Student: How can a small helical protein grip a surface where greasy side chains lie among charged ones? The target is a fibronectin type III-like domain-containing protein from Thermotogales.

Its sequence is: MEYRYYDTFGVEPLLEFGYGLSYKTFEYSNLNLEKDKEKIKVEFDVKNVGKISGKEIAQIYVKALKGKIDKPFQELKGFHKTKLLQPGELEHVNILIPINNLASFCNVGWVVEKGEYVIRIGASSRDIRLEGRVKI

The starting binder, with 70 residues, is: SRRELVEAIEYVILRIIFDSDDDDDEEADEEFFEYYMNKLKTSNESELRQILYDLLERYEELLEEVRARQ

Folding the sequences together gives this model.
């Protein structure tokens, strides 16, 4: 493992590498989004559709559609590490994202912009499997 | 770029969580995650590079520890 001598730009291939020996061994499905005043409830299923047991770390990214504040394309806001899933096994995932975590800094302080947000769920920042929208 | 730095930091944080020894304290993982996500919000590019460097060192130590068990 000869990672320690590369700088930031050497990590991009690792962003595409998943845990274990096989890519795309998990299917994501059944996205449900609910929101109250304080949080977004994100629910979905992760199923091992491969032949080898393994764990998955499901990642939740949030992207604001058209905001006044300049923001990154998407931001990581949550994660879920599954149990060891046998072939064919499914785990139901429930993640709560506090709405205050969507705040961005501007000249008047930390602000959560009202508007529509895309909730993006995937196996990496570059491998998005489910998307849904919520209005804040 | 700042986006690439943030993306790399996010990746390394998740790899540390994923590859950590298992008996894991989900609360500790959440605290570790939240600490760094909040720190990113107020960090300039120089600070982000330092964060990434520190996390990469932590991750290399984790990998050496895992390898030593085999």

Tutor: It has to cover the greasy groups without stranding charges away from water. Every structure and binding effect we discuss is a computational prediction, not a measurement. Each variant makes swaps in the working design, the best binder so far.

Student: Take K41R. In the binder's second helix, Lys41 lies against the target's Trp110 and hydrogen-bonds to its Asn101 backbone, near its like-charged Lys77. What is the expected outcome?

Tutor: Binding is likely comparable, so the working design stays. Arginine keeps the Trp110 contact but loses the hydrogen bond. The binder shifts, and its Asp22 pairs with the target's Lys55, perhaps compensating.

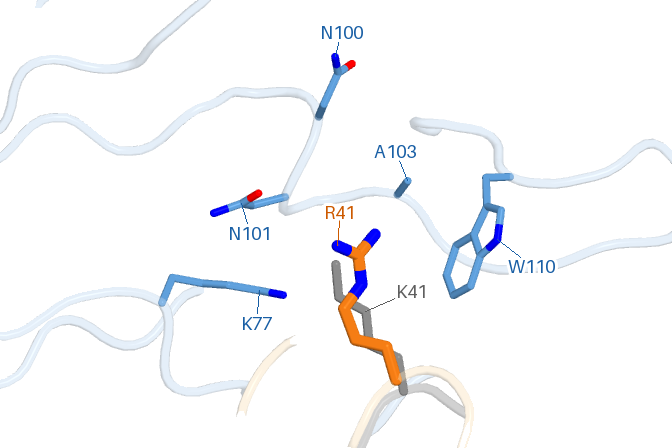
K41R near the target's Lys77, Asn101 and Trp110, with the old side chain gray, the new one orange and target residues blue. Dashes in these pictures mark polar contacts in a single prediction; the text counts only contacts that most of the models share.

Student: How would R3F, E10I, R15I and K41H change engagement? Besides Lys41, these replace three first-helix residues: Arg3 touches the target's Phe73, Glu10 hydrogen-bonds to its Leu76 backbone, and Arg15 grazes its Phe17 and Tyr19.

Tutor: Predicted engagement weakens greatly, and no reliable bound arrangement emerges. Four charges disappear together, so no single swap can be blamed.

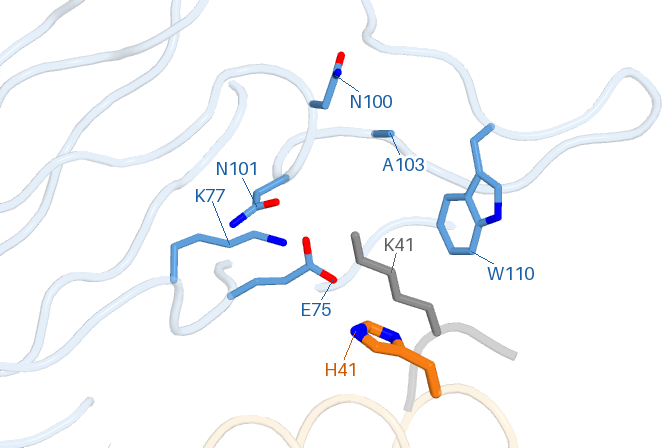
K41H near the target's Lys77, Asn101 and Trp110.

Student: What about complex formation with E10D alone? The binder's Glu10 rests on the target's Leu76 as well as bonding to its backbone.

Tutor: Complex formation is predicted to be favoured, and this becomes the working design. Aspartate still touches Leu76, but the hydrogen bond goes, as do the binder Tyr11's contacts with the target's Leu14. A shorter acid may fit more easily, though those losses don't explain the gain.

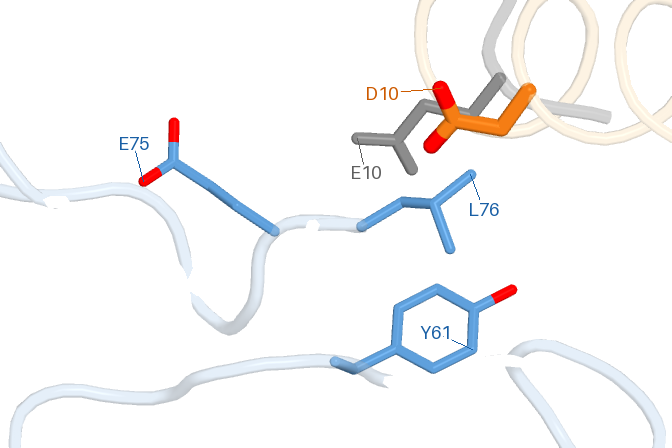
E10D beside the target's Tyr61, Glu75 and Leu76.

Student: Are R3W, E7L, I17L and F18D favourable together? Along the first helix, Arg3 meets the target's Phe73, Glu7 bonds to its Ser125 and Arg126, Ile17 covers its Ile57 and Phe79, and Phe18 spans its Lys55, Glu56, Ile57 and Lys81.

Tutor: No, they are predicted to be unfavourable. Trp3 reaches the target's Pro72, but Leu7 finds no steady partner, Leu17 leaves Ile57, and Asp18 touches only Ile57. Putting a charge where a ring covered that greasy side chain plausibly contributes.

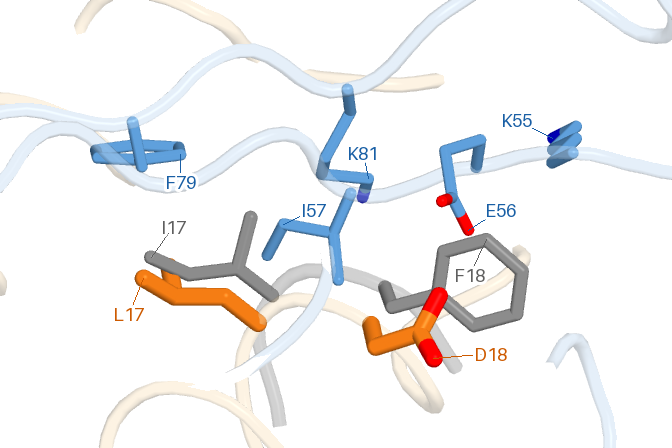
I17L and F18D beside the target's Lys55, Ile57, Phe79 and Lys81.

Student: Do F33Q, K41Q, L56V and L63Y weaken or strengthen binding? The binder's Phe33, on the second helix with Lys41, covers the target's Leu76 through Phe79. On the third, Leu56 touches the target's Tyr6 and Leu14, while Leu63 has no steady partner.

Tutor: They sharply weaken predicted binding, leaving no dependable complex. Losing Phe33's broad nonpolar cover is a reasonable suspect, but it isn't isolated.

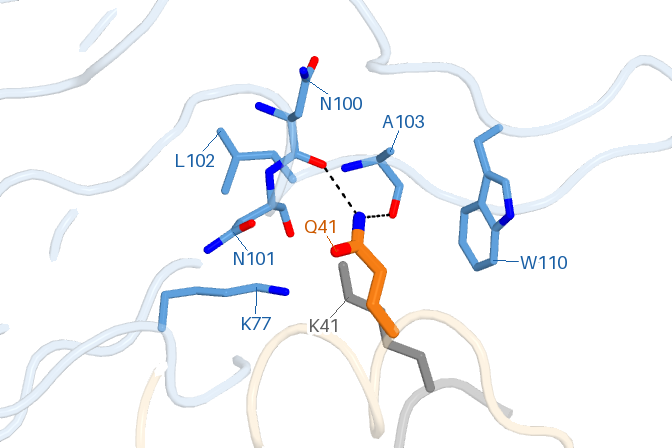
K41Q near the target's Lys77, Asn101 and Trp110.

Student: Do A8L, V12I, I17V and S20G gain affinity? The binder's Ala8 touches the target's Val11, and Ile17 its Ile57, Phe79 and Lys81. Val12 only brushes the target's Leu14, and the loop residue Ser20 its Lys81.

Tutor: No, predicted affinity falls steeply. Val17 keeps its partners, but Leu8 merely skims the target's Leu15. The binder's Glu7 and Asp23 lose bonds to the target's Ser125 and Lys55, respectively. Glycine may loosen the loop, though the contacts hardly explain so large a drop.

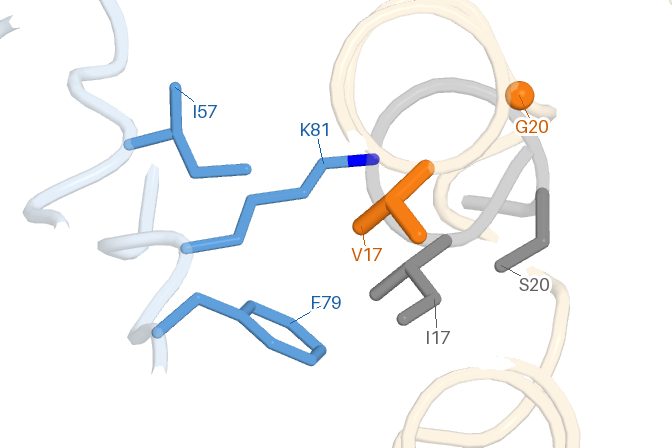
I17V and S20G beside the target's Ile57, Phe79 and Lys81.

Student: What is expected from E7L, Y11F, F18H and E30Q? The binder's Glu7 holds the target's Ser125 and Arg126, Tyr11 lies on its Gly18, Phe18 covers the patch around its Ile57, and Glu30 grazes its Phe79.

Tutor: Binding is likely comparable. Leu7 gives up the salt bridge, which therefore seems dispensable here, and Phe11 and Gln30 make only glancing contact. His18 stays on Ile57 and hydrogen-bonds to the target's Lys55 backbone, so a polar ring may substitute for phenylalanine.

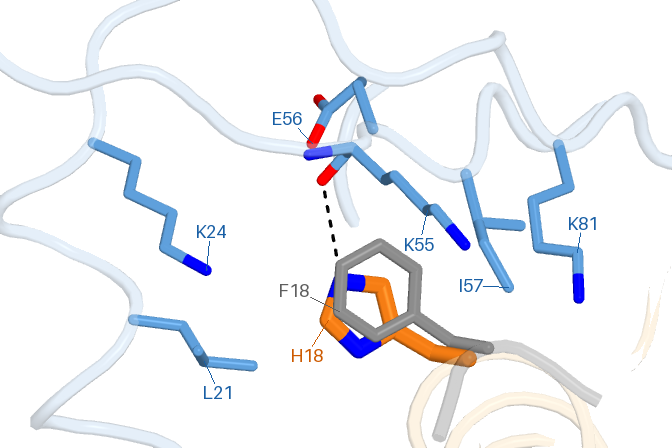
F18H beside the target's Lys55, Glu56, Ile57 and Lys81.

Student: How would R3P, L5M, D29E and E34R alter engagement? The binder's Arg3 touches the target's Phe73. The others barely reach the target: Leu5 at Val11, Asp29 at Phe79 and Lys81, and Glu34 at Asn101.

Tutor: Modelled engagement is about unchanged. The longer Glu29 forms a salt bridge with Lys81, while Pro3 and Arg34 have no steady partners. Such peripheral gains and losses may be small, or may cancel.

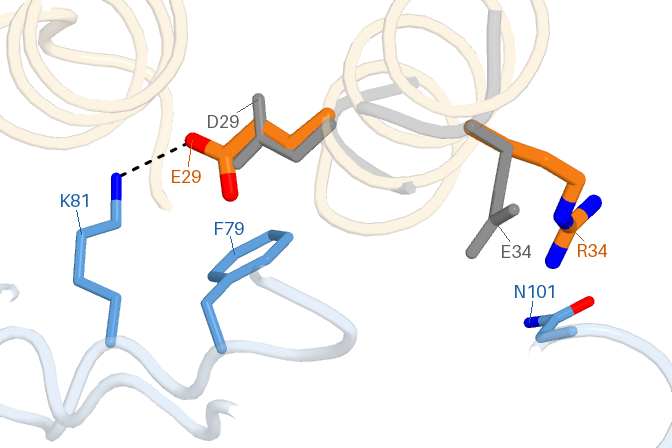
D29E and E34R near the target's Phe79, Lys81 and Asn101.

Student: Predict complex formation with L5I, F18V, E34Y and K41L. The binder's Leu5 and Glu34 make those light contacts, Phe18 covers the target's Ile57 patch, and Lys41 meets its Asn101 and Trp110.

Tutor: It is predicted to be strongly disfavoured. Leu41 keeps Trp110, but Val18 touches only Ile57. The binder shifts, and its Glu7 lets go of the target's Ser125 and Arg126. Valine, small and a poor helix former, may be an inadequate replacement for the ring.

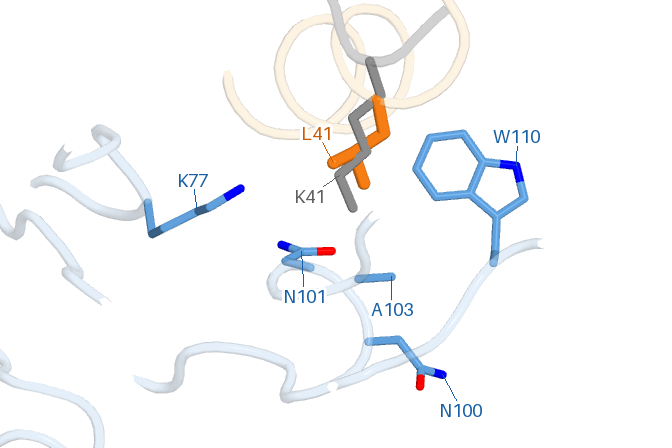
K41L near the target's Lys77, Asn101 and Trp110.

Student: Is the combination A8F, Y11F, L14M and F33M favourable? The binder's Ala8 and Tyr11 touch the target's Val11 and Gly18. The binder's Leu14 nestles among the target's Ile57, Gln59, Leu76 and Phe79, sharing the last two with Phe33.

Tutor: No, the prediction is far worse, with no convincing placement of the binder. Methionine is greasy but flexible, so two of them may fail to reproduce the leucine's and phenylalanine's fit.

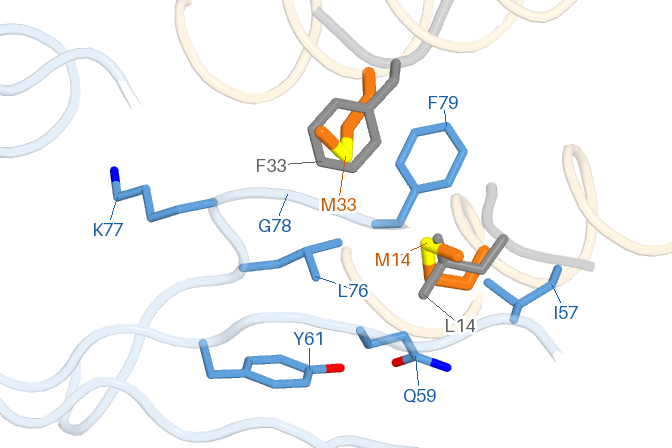
L14M and F33M beside the target's Ile57, Gln59, Leu76 and Phe79.

Student: Does Y11L alone weaken or strengthen binding? The binder's Tyr11 rests on the target's Gly18.

Tutor: Neither; predicted binding holds steady. Leucine settles against the target's Leu14 and Leu15, while a few contacts elsewhere lapse. An aromatic ring seems unnecessary here.

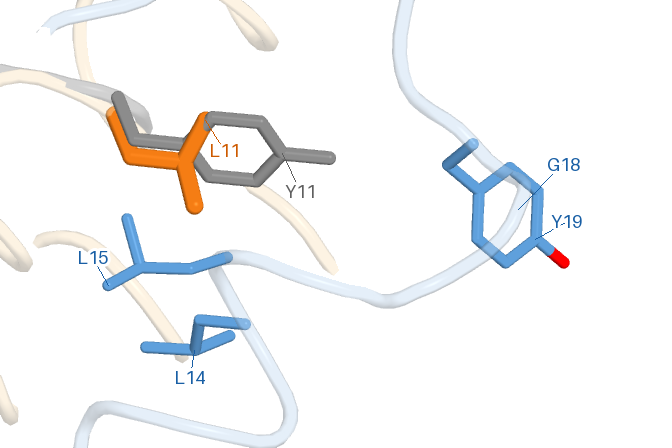
Y11L near the target's Leu14, Leu15 and Gly18.

Student: Is A8F alone a gain-of-affinity swap? The binder's Ala8 touches the target's Val11.

Tutor: No, computed affinity is about the same. The ring also lies on Val11, so there appears to be room for it, but it gains no additional partner.

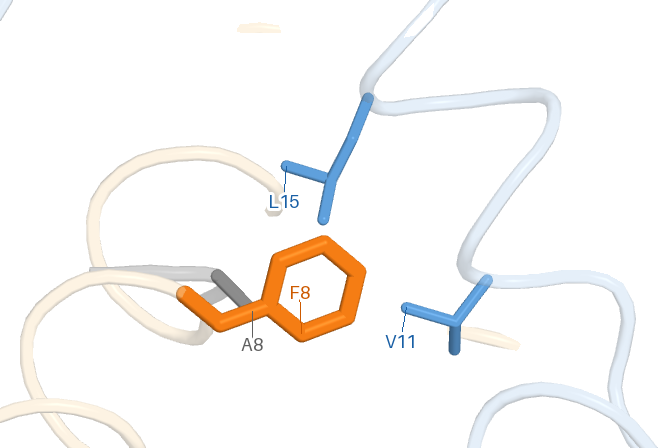
A8F near the target's Val11 and Leu15.

Student: What should I expect from L14E, F18W, M37I and K41Q? The binder's Leu14 and Phe18 both cover the target's Ile57, Met37 touches its Leu76, and Lys41 its Trp110.

Tutor: Binding is likely much impaired, and no trustworthy complex appears. Burying glutamate among greasy side chains would be costly, although the other swaps could contribute.

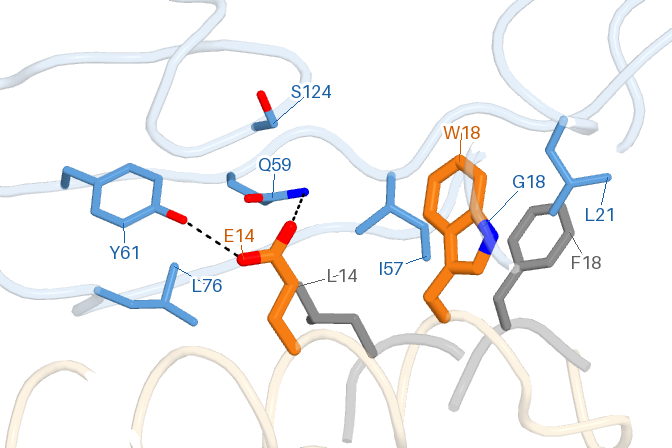
L14E and F18W near the target's Ile57, Gln59 and Leu76.

Student: How would Y11Q, D21S, K41L and L63M affect engagement? The binder's Tyr11 meets the target's Gly18, and Lys41 its Asn101 and Trp110. Asp21 and Leu63 have no steady partners.

Tutor: They leave predicted engagement roughly unchanged. Gln11 lies against the target's Leu15 and Tyr19, and Leu41 keeps Trp110. Position 41 apparently can do without its charge, suggesting that K41L alone doesn't account for the earlier drop.

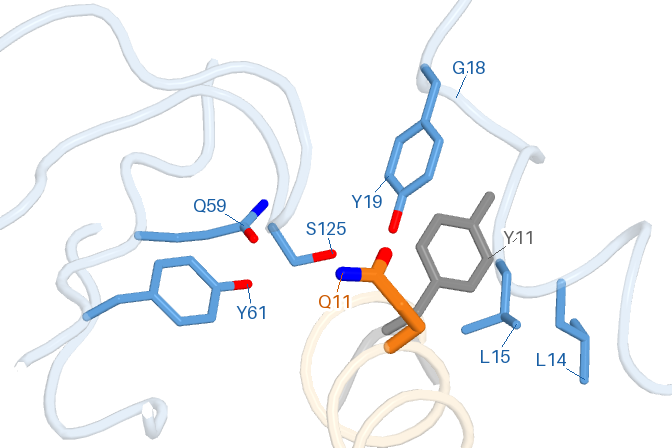
Y11Q near the target's Leu15, Gly18 and Tyr19.

Student: Predict complex formation with R3Y, A8F, D29Q and Y53R. The binder's Arg3 touches the target's Phe73, Ala8 its Val11, and Asp29 skims its Phe79 and Lys81. Tyr53 has no steady partner.

Tutor: It is predicted to be favoured, making this the working design. Tyr3 lies on the target's Lys71 and Pro72, and Phe8 now reaches its Tyr5, Phe9 and Val11. Gln29 and Arg53 add no firm contact. Wider aromatic packing may help, but A8F alone was neutral, so the credit belongs to the combination.

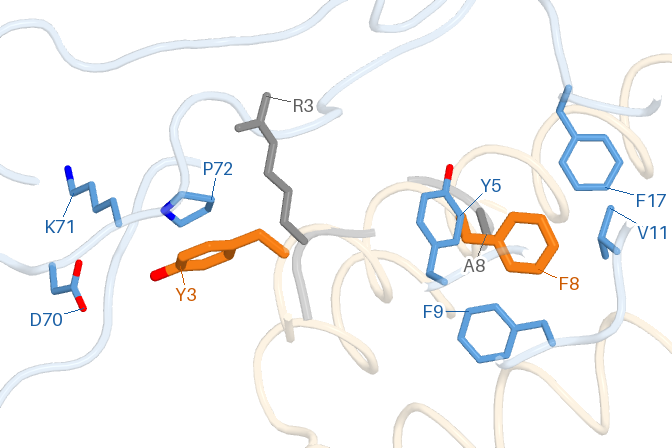
A8F and R3Y near the target's Tyr5, Phe9, Val11, Lys71 and Pro72.

Student: Is E4A favourable? The binder's Glu4 only grazes the target's Tyr5.

Tutor: It is predicted to be neutral, and isn't kept. Alanine makes no steady contact, and there was probably little to lose.

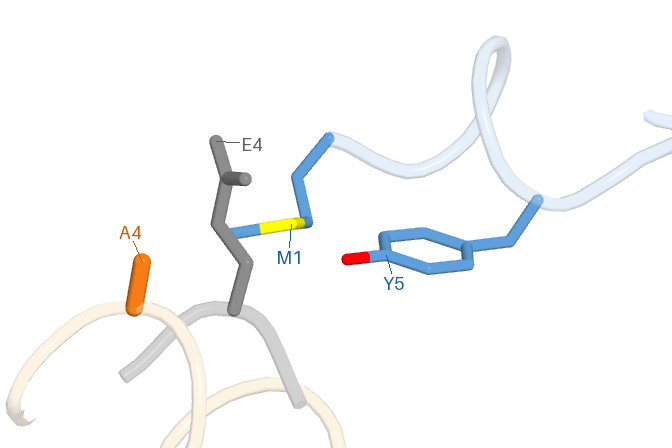
E4A near the target's Met1 and Tyr5.

Student: Which design comes out best overall?

Tutor: The one carrying E10D, R3Y, A8F, D29Q and Y53R, whose predicted binding is far better than the starting binder's.

Its sequence is: SRYELVEFIDYVILRIIFDSDDDDDEEAQEEFFEYYMNKLKTSNESELRQILRDLLERYEELLEEVRARQ

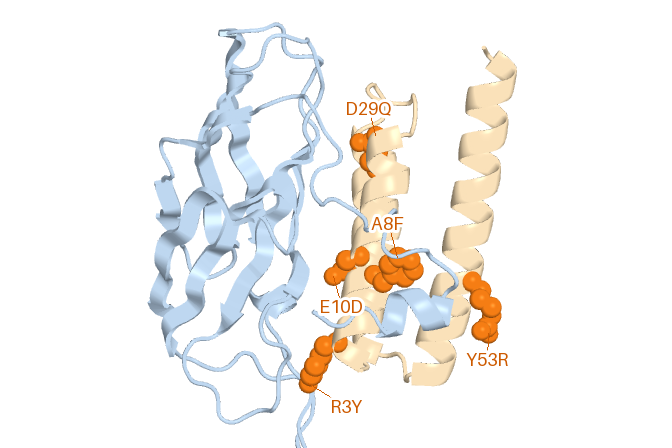
The final complex, with the target pale blue, the binder pale orange and side chains that differ from the start as orange spheres.

Student: So what does this target want from a binder?

Tutor: The predictions favour a nonpolar centre, with the binder's Leu14, Ile17, Phe18, Phe33 and Met37 covering the target's Ile57, Leu76 and Phe79. Around it, they favour aspartate over glutamate at binder position 10 and, within one combination, aromatics at 3 and 8. The binder's Asp23 pairs with the target's Lys55 and Lys81. Position 41 can reach the target's Trp110 with lysine, arginine or leucine, and position 11 accepts varied side chains.

They argue against acids at binder positions 14 or 18, and against giving up the rings at 18 or 33, although histidine is tolerated at 18. Those warnings come from grouped swaps, so each remains an inference.